Engineer: An arginine stands out on this target, at the head of a glycine-rich loop. The protein is a GNAT acetyltransferase from Atopomonas hussainii, and the binder is a nanobody, numbered sequentially.

Target: MSSDYQLRCLDEQRWPLLNKFYKTHHTKLRANKHSQAWVLMANEHWLAVLNLAPCSAGAFLGGVFVPPTLRGKGFSRELISRVQTQAEQPLWLFCAPELSALYQRCGFLPCQDLPADLQERLTRYQQHKSLIAMHWQK

Starting nanobody: QVQLQESGGGLVQAGGSLRLSCAASGSTFSINPGGWYRQAPGKQRELVAVILDDDIKYADSVKGRFTISRDNAKNTVYLQMDSLRPEDTAVYYCNALSDPGLERRYWGQGTQVTVSS

Co-folded model of the target and the binder:
Amino acid sequence: MSSDYQLRCLDEQRWPLLNKFYKTHHTKLRANKHSQAWVLMANEHWLAVLNLAPCSAGAFLGGVFVPPTLRGKGFSRELISRVQTQAEQPLWLFCAPELSALYQRCGFLPCQDLPADLQERLTRYQQHKSLIAMHWQK
Amino acid sequence: QVQLQESGGGLVQAGGSLRLSCAASGSTFSINPGGWYRQAPGKQRELVAVILDDDIKYADSVKGRFTISRDNAKNTVYLQMDSLRPEDTAVYYCNALSDPGLERRYWGQGTQVTVSS
């Protein structure tokens, strides 16, 4: 069943399709131009997306999105798992504290010792949001 | 502007059931994650349940008795509360994010649940 899905990293020409996909589904999520766009697909149909932005100690995982009609079918978890299998660097993310148990099921752990670039970013967001950092490493 | 509207609260005897609903209005905003919190008199607001895509987390005090679910077509999150106890008495608040990592958090105004012995 999982072999029926394909993981794609979009090339530079197709990268803008990620932000178009976010806009089409009426989300304010956007990926930065230096991010890798990862897509879980069945045939040509996009099931879930995320982006990996480079940071000093690996990559920042963000912008996880499943279209509303496709939620509840395991696609975000499948996408994250396949990206983790391909990963050659540690992964980092920020989330609301109540979501940490959900990302722990994917092998992420809460982390207080952040690379300086991520710590600066987290501190800035925490001025207005309750967020924690999480870390994953093979 | 996103507004969350809870419904389904009320007075129920211990052992009874209630179903809370939370719908987003005034936006194309899709609830994910969605969650329920509660606050009893004199206590801090506590997480009851949260749903993100396929994943659900419950507070230990409600596990096995409460069920969170989502109807994506109606952009509505539900909390089915079974086997209610007097200690479940609280104002229940819906909470939503439009993006699991970085989005603004939205709260409903709350709905009272009172469980009599």
């Amino acid at each position: 069943m999982s072999s029926d899905y394909q993981l794609r990293c979009l090339d530079e020409q197709r990268w803008p399709l990620l932000n178009k996909f976010y806009k089409t589904h009426h989300t304010k999520l956007r990926a930065n131009k230096h991010s890798q766009a990862w897509v879980l697909m069945a045939n040509e149909h996009w099931l879930a997306v995320l982006n990996l932005a480079p940071c000093s100690a690996g990559a920042f995982l963000g912008g996880v999105f499943v279209p509303p009609t496709l939620r509840g079918k395991g696609f975000s978890r499948e996408l994250i798992s396949r990206v983790q299998t391909q990963a050659e660097q540690p992964l980092w993310l920020f989330c609301a504290p109540e979501l940490s148990a959900l990302y722990q099921r994917c092998g992420f752990l809460p982390c207080q010792d952040l690379p300086a670039d991520l710590q600066e970013r987290l501190t800035r967001y925490q001025q207005h949001k309750s967020l924690i950092a999480m870390h994953w490493q093979k | 502007q996103v507004q969350l509207q809870e419904s389904g609260g009320g007075l129920v005897q211990a052992g009874g059931s209630l179903r809370l609903s939370c719908a987003a209005s005034g936006s194309t905003f899709s609830i994910n994650p969605g969650g329920w919190y509660r606050q009893a008199p004199g206590k801090q607001r506590e997480l009851v349940a949260v749903i993100l895509d396929d994943d659900i987390k419950y507070a230990d005090s409600v596990k096995g008795r409460f069920t969170i679910s989502r109807d994506n077509a109606k952009n509505t999150v539900y909390l089915q509360m079974d086997s209610l106890r007097p200690e479940d008495t609280a104002v229940y608040y819906c909470n939503a994010l439009s993006d699991p990592g970085l989005e603004r958090r939205y709260w409903g105004q709350g709905t009272q649940v009172t469980v009599s012995s």

Where does the nanobody sit?

Analyst: Its CDR1 and CDR2 meet that arginine, R71, and the loop following it. CDR2 also covers the target helix carrying E98, L99 and R105, while CDR3 reaches target K129. Every structure and outcome here is computed, with no experiment behind it.

Engineer: What comes of V to N at position 50, L to D at position 52 and L to V at position 102?

Analyst: Predicted binding is much weaker, and no reliable pose emerges. In the starting design, binder L52 rests against target L99, L102 and Y103, a greasy patch that probably suits aspartate badly. But V50, grazing target E98 and L99, and binder L102, whose backbone bonds to K129, change too, so the blame is unassigned.

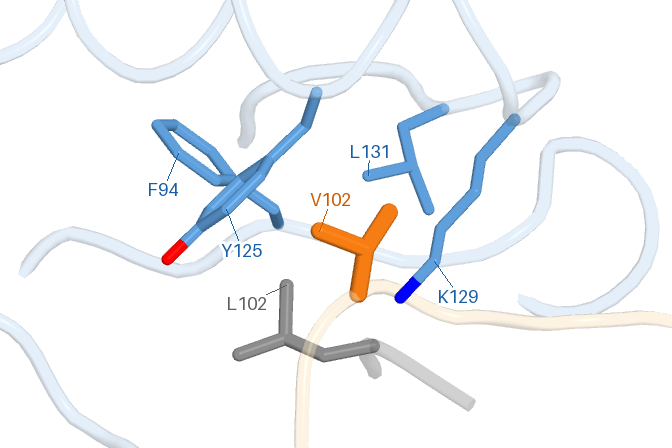
L to V at position 102, overlaid on the starting pose near target F94, Y125, K129 and L131, with the old side chain gray, the new orange and target residues blue. Only one of the repeated predictions is pictured each time, with dashes for its possible hydrogen bonds; a bond that most other predictions lack is treated as absent in the text.

Engineer: And D to Y at position 55 with R to Y at position 105?

Analyst: Computed binding goes down sharply, leaving the placement uncertain. Binder D55 pairs with target R77 and R105, and the binder's own R105 with target E98. Neutral tyrosines cannot form those salt bridges, a likely cost at either position.

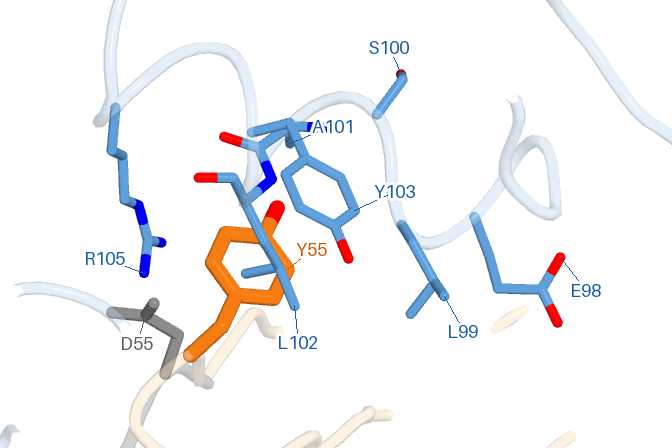
D to Y at position 55, overlaid on the starting pose beside target L102 and R105.

Engineer: What about P to V at position 33?

Analyst: This mutant is a far better predicted binder and becomes the running best. Valine in CDR1 leans on target L99 just as proline does, so the differences lie nearby. The backbone of binder I31 gains a hydrogen bond to R71, and D53 trades its R71 salt bridge for bonds to the backbone of target G72 and K73, although L52 loses some packing. Removing proline's ring may let the loops settle more favorably.

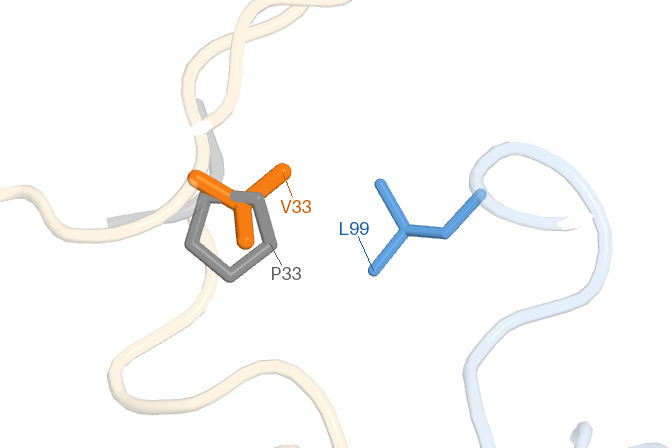
P to V at position 33, with target L99.

Engineer: How does N to D at position 32 fare?

Analyst: Predicted binding is far weaker, with no dependable pose. Binder N32 lies against target R71, where an acid might seem welcome, so the contacts don't explain this.

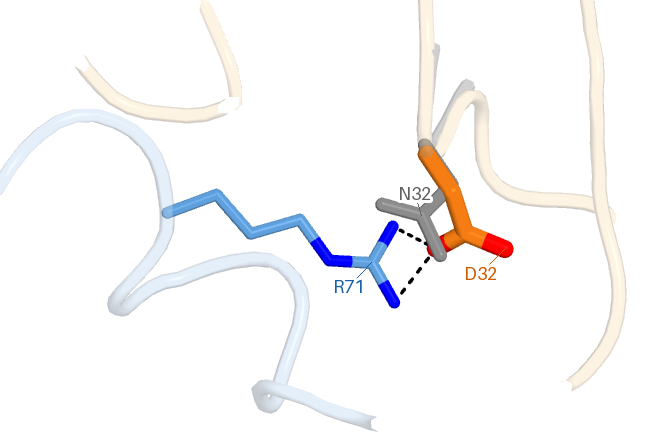
N to D at position 32, with target R71.

Engineer: Take I to L at position 31, L to F at position 97 and D to A at position 99.

Analyst: That is a poorer predicted binder. Position 31 loses its backbone bond to target R71, though binder F29 gains one. In CDR3, F97 presses on target A96 and L99 where leucine only brushes the surface, and alanine gives up aspartate's contact with target L29. This mutant can't separate their effects.

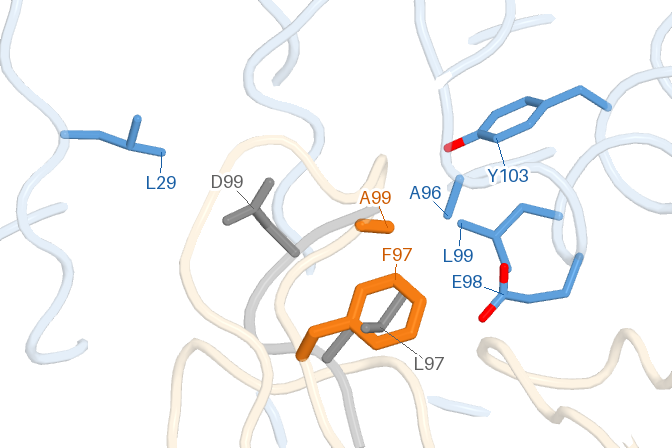
L to F at position 97 and D to A at position 99, with target L29, A96, E98, L99 and Y103.

Engineer: What happens with G to M at position 34 and P to D at position 100?

Analyst: Computed binding goes up, and both join the running best. Position 34 makes no lasting target contact either way. Binder D100 keeps proline's backbone bond to target A96, nestles against C95, L99 and Y103, and hydrogen bonds to that tyrosine. Binder L97 also comes to rest on target L99. The aspartate is the visible explanation, but methionine could help by shaping the nanobody.

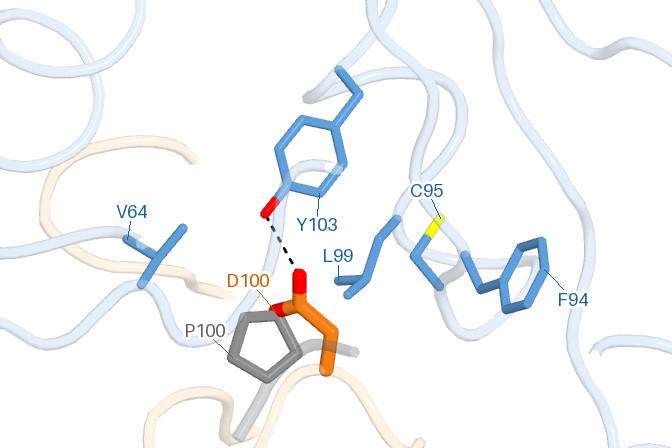
P to D at position 100, with target V64, F94, C95, L99 and Y103.

Engineer: And R to L at position 105 alone?

Analyst: Predicted binding is much weaker. Binder R105 forms a salt bridge with target E98, whereas leucine ends up against Q13 in a different pose. That suggests the charge pair helps fix the nanobody's orientation.

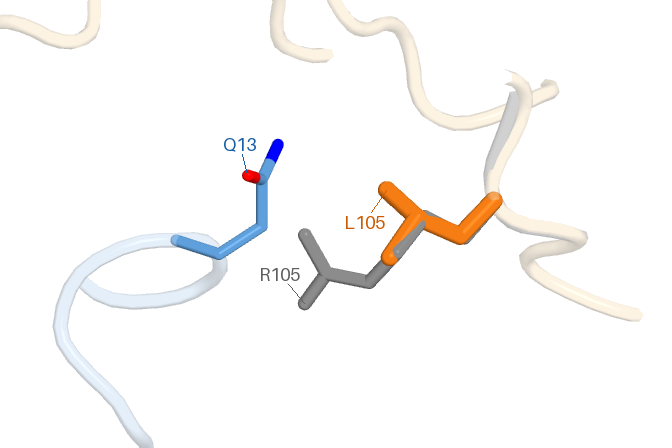
R to L at position 105 near target Q13, with the old binder overlaid on the new pose.

Engineer: What does L to F at position 102 do?

Analyst: It makes a far poorer predicted binder. In the running best, this CDR3 leucine fits among target F94, Y125 and L131, with its backbone bonded to K129. Phenylalanine merely skims K129, and binder D100 loses contact with target C95. The ring is probably the wrong size or shape for this hydrophobic niche.

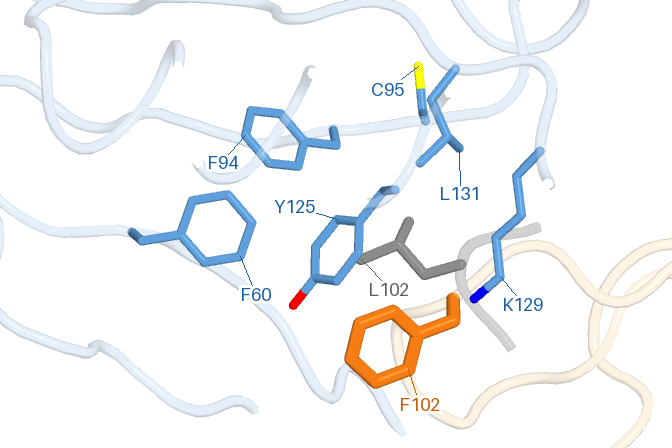
L to F at position 102, with target F60, F94, C95, Y125, K129 and L131.

Engineer: How about D to Y at position 54 with L to F at position 97?

Analyst: Computed binding goes down a long way. Binder D54 lies along target G72, K73 and G74, and tyrosine keeps only the latter two. F97 shifts from leucine's partner, target L99, to A96 and E98, while binder D100 loses its backbone bond to A96. Either ring could be crowding its surroundings.

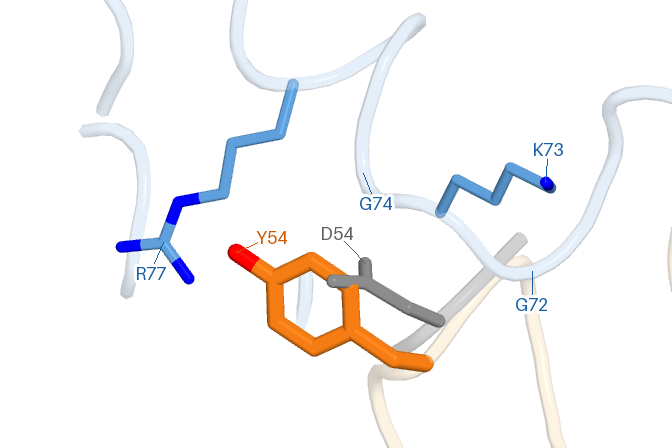
D to Y at position 54, with target G72, K73, G74 and R77.

Engineer: Consider L to E at position 52, D to G at position 54 and K to R at position 57.

Analyst: Predicted binding is far weaker, and the complex has no trustworthy arrangement. These CDR2 replacements put a charge where leucine covers target L99 and Y103, strip the side chain beside the glycine-rich loop, and enlarge the residue touching A101. Both mutants with an acid at 52 fare badly, hinting at a hydrophobic preference, though neither isolates it.

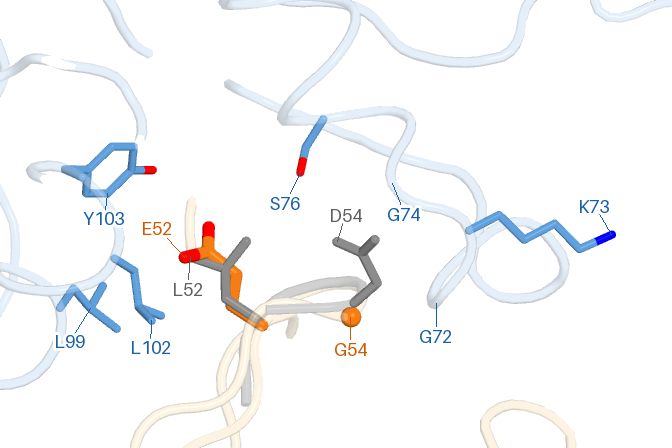
L to E at position 52 and D to G at position 54, overlaid on the running best's pose near target G72, G74, L99 and Y103.

Engineer: And F to S at position 29, S to D at position 30 and K to D at position 57?

Analyst: This one is a better predicted binder, so all three carry forward. Binder S29 retains phenylalanine's contacts with target H26 and R71 and adds a hydrogen bond to the H25 backbone. D30 bonds to target T27 and the K28 backbone, where serine has no stable partner. D57 exchanges lysine's contact with A101 for a salt bridge to target R105. Each is a plausible contributor.

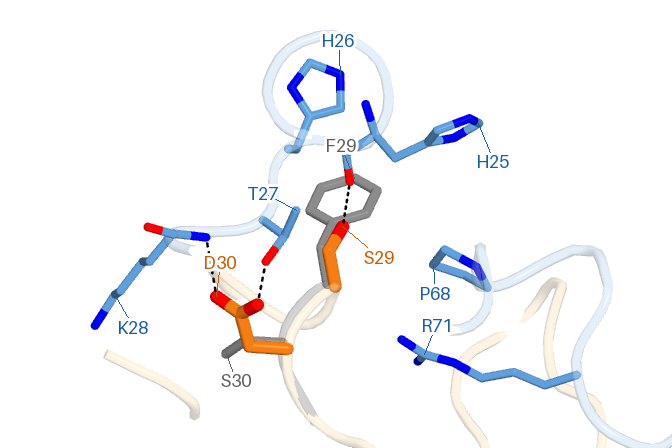
F to S at position 29 and S to D at position 30, with target H25, H26, T27, K28, P68 and R71.

Engineer: What about L to F at position 97 by itself?

Analyst: Computed binding goes down. The ring sits on target A96 and E98 instead of L99. Binder D100 loses its hold on C95, A96 and L99, while binder D99 picks up bonds to A96 and Y103. The extra bulk seems to displace CDR3, which may also contribute in the earlier mutants carrying F97.

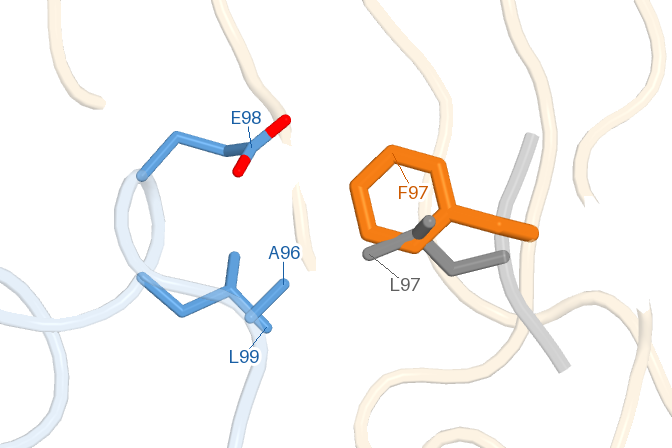
L to F at position 97, with target A96, E98 and L99.

Engineer: And I to L at position 31 by itself?

Analyst: Predicted binding is essentially unchanged, and the running best keeps isoleucine. Both residues bond to target R71 through their backbone, which presumably makes this change of shape easy to absorb.

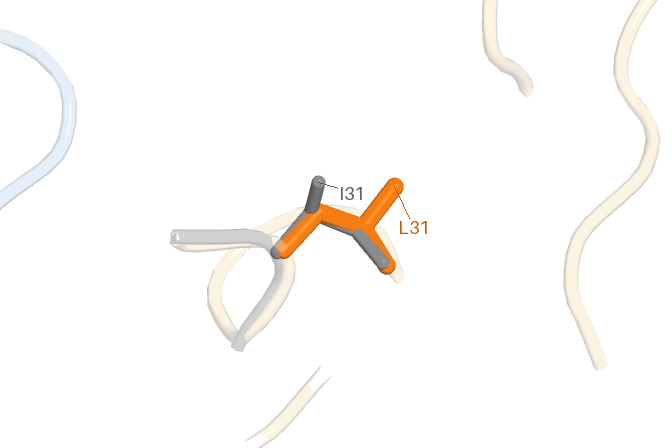
I to L at position 31, with no target residue near enough to draw.

Engineer: How does G to T at position 101 turn out?

Analyst: It is a much poorer predicted binder. Glycine only grazes target K129 and L131, and threonine F94 and L131. However, neighboring D100 loses its C95 contact and A96 bond, and binder R104 approaches the like-charged target K28. Glycine probably permits a CDR3 turn that a branched residue resists.

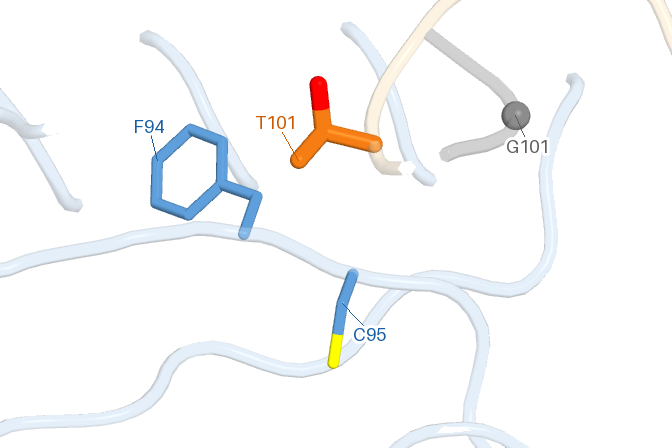
G to T at position 101 near target F94 and C95, with the old binder overlaid on the new pose.

Engineer: What of L to E at position 97, L to Y at position 102 and R to I at position 105?

Analyst: Computed binding goes down steeply, without a credible pose. The mutant puts a charge at the contact with target L99, a ring where leucine meets F94, Y125 and L131, and a hydrocarbon in place of E98's salt-bridge partner. The latter two echo unfavorable single replacements, but their shares here are unknown.

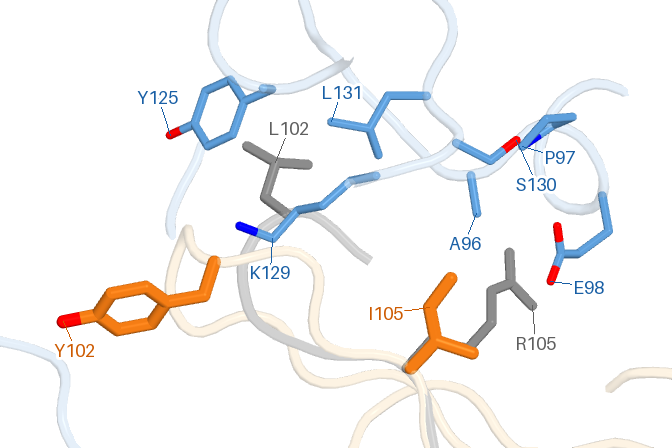
L to Y at position 102 and R to I at position 105, overlaid on the running best's pose near target E98, Y125, K129 and L131.

Engineer: And D to S at position 54?

Analyst: Predicted binding stays about level, so aspartate remains. It touches target G72 and G74 and forms a salt bridge with R77. Serine keeps the G72 contact and hydrogen bonds to the G74 backbone, which may offset the lost charge pair.

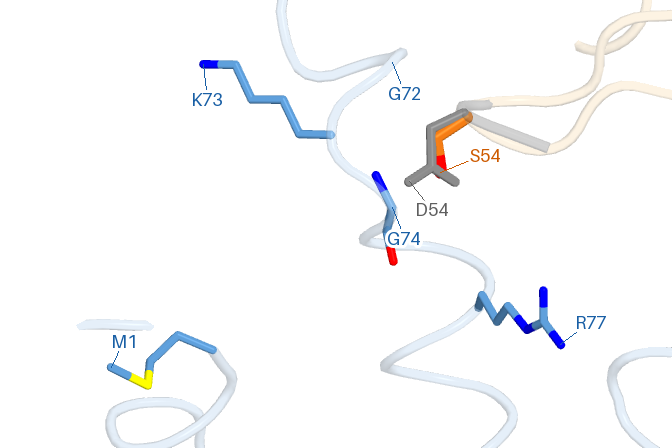
D to S at position 54, with target M1, G72, K73, G74 and R77.

Engineer: Which design comes out best overall?

Analyst: The one carrying S29, D30, V33, M34, D57 and D100. Its predicted binding is far stronger than the starting design's, with a confidently modelled interface.

Its sequence: QVQLQESGGGLVQAGGSLRLSCAASGSTSDINVMGWYRQAPGKQRELVAVILDDDIDYADSVKGRFTISRDNAKNTVYLQMDSLRPEDTAVYYCNALSDDGLERRYWGQGTQVTVSS

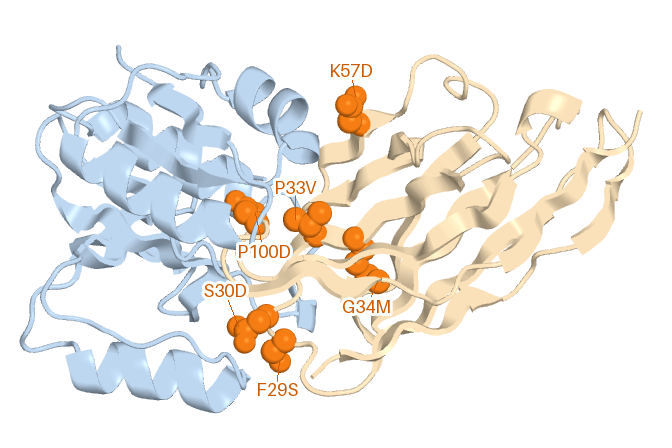
The whole final complex, target pale blue and binder pale orange, with side chains that differ from the start as orange spheres.

Engineer: So what does this target want from a binder?

Analyst: The predictions favor polar partners along its loops and basic residues. Binder S29 and D30 meet target H25 to K28, D53 bonds to the backbone from G72 to S76, and D55 and D57 face target R105, with D55 also reaching R77. Position 54 accepts aspartate or serine. Target E98 calls for the binder's R105.

Around target L99, they favor aliphatic side chains, binder V33, L52 and L97, alongside D100 bonding to target A96 and Y103. Binder G101 and L102 appear to seat CDR3 against target F94, Y125 and L131.

They argue against phenylalanine at 97 or 102, threonine at 101, aspartate at 32, losing the arginine at 105 and, less certainly, an acid at 52.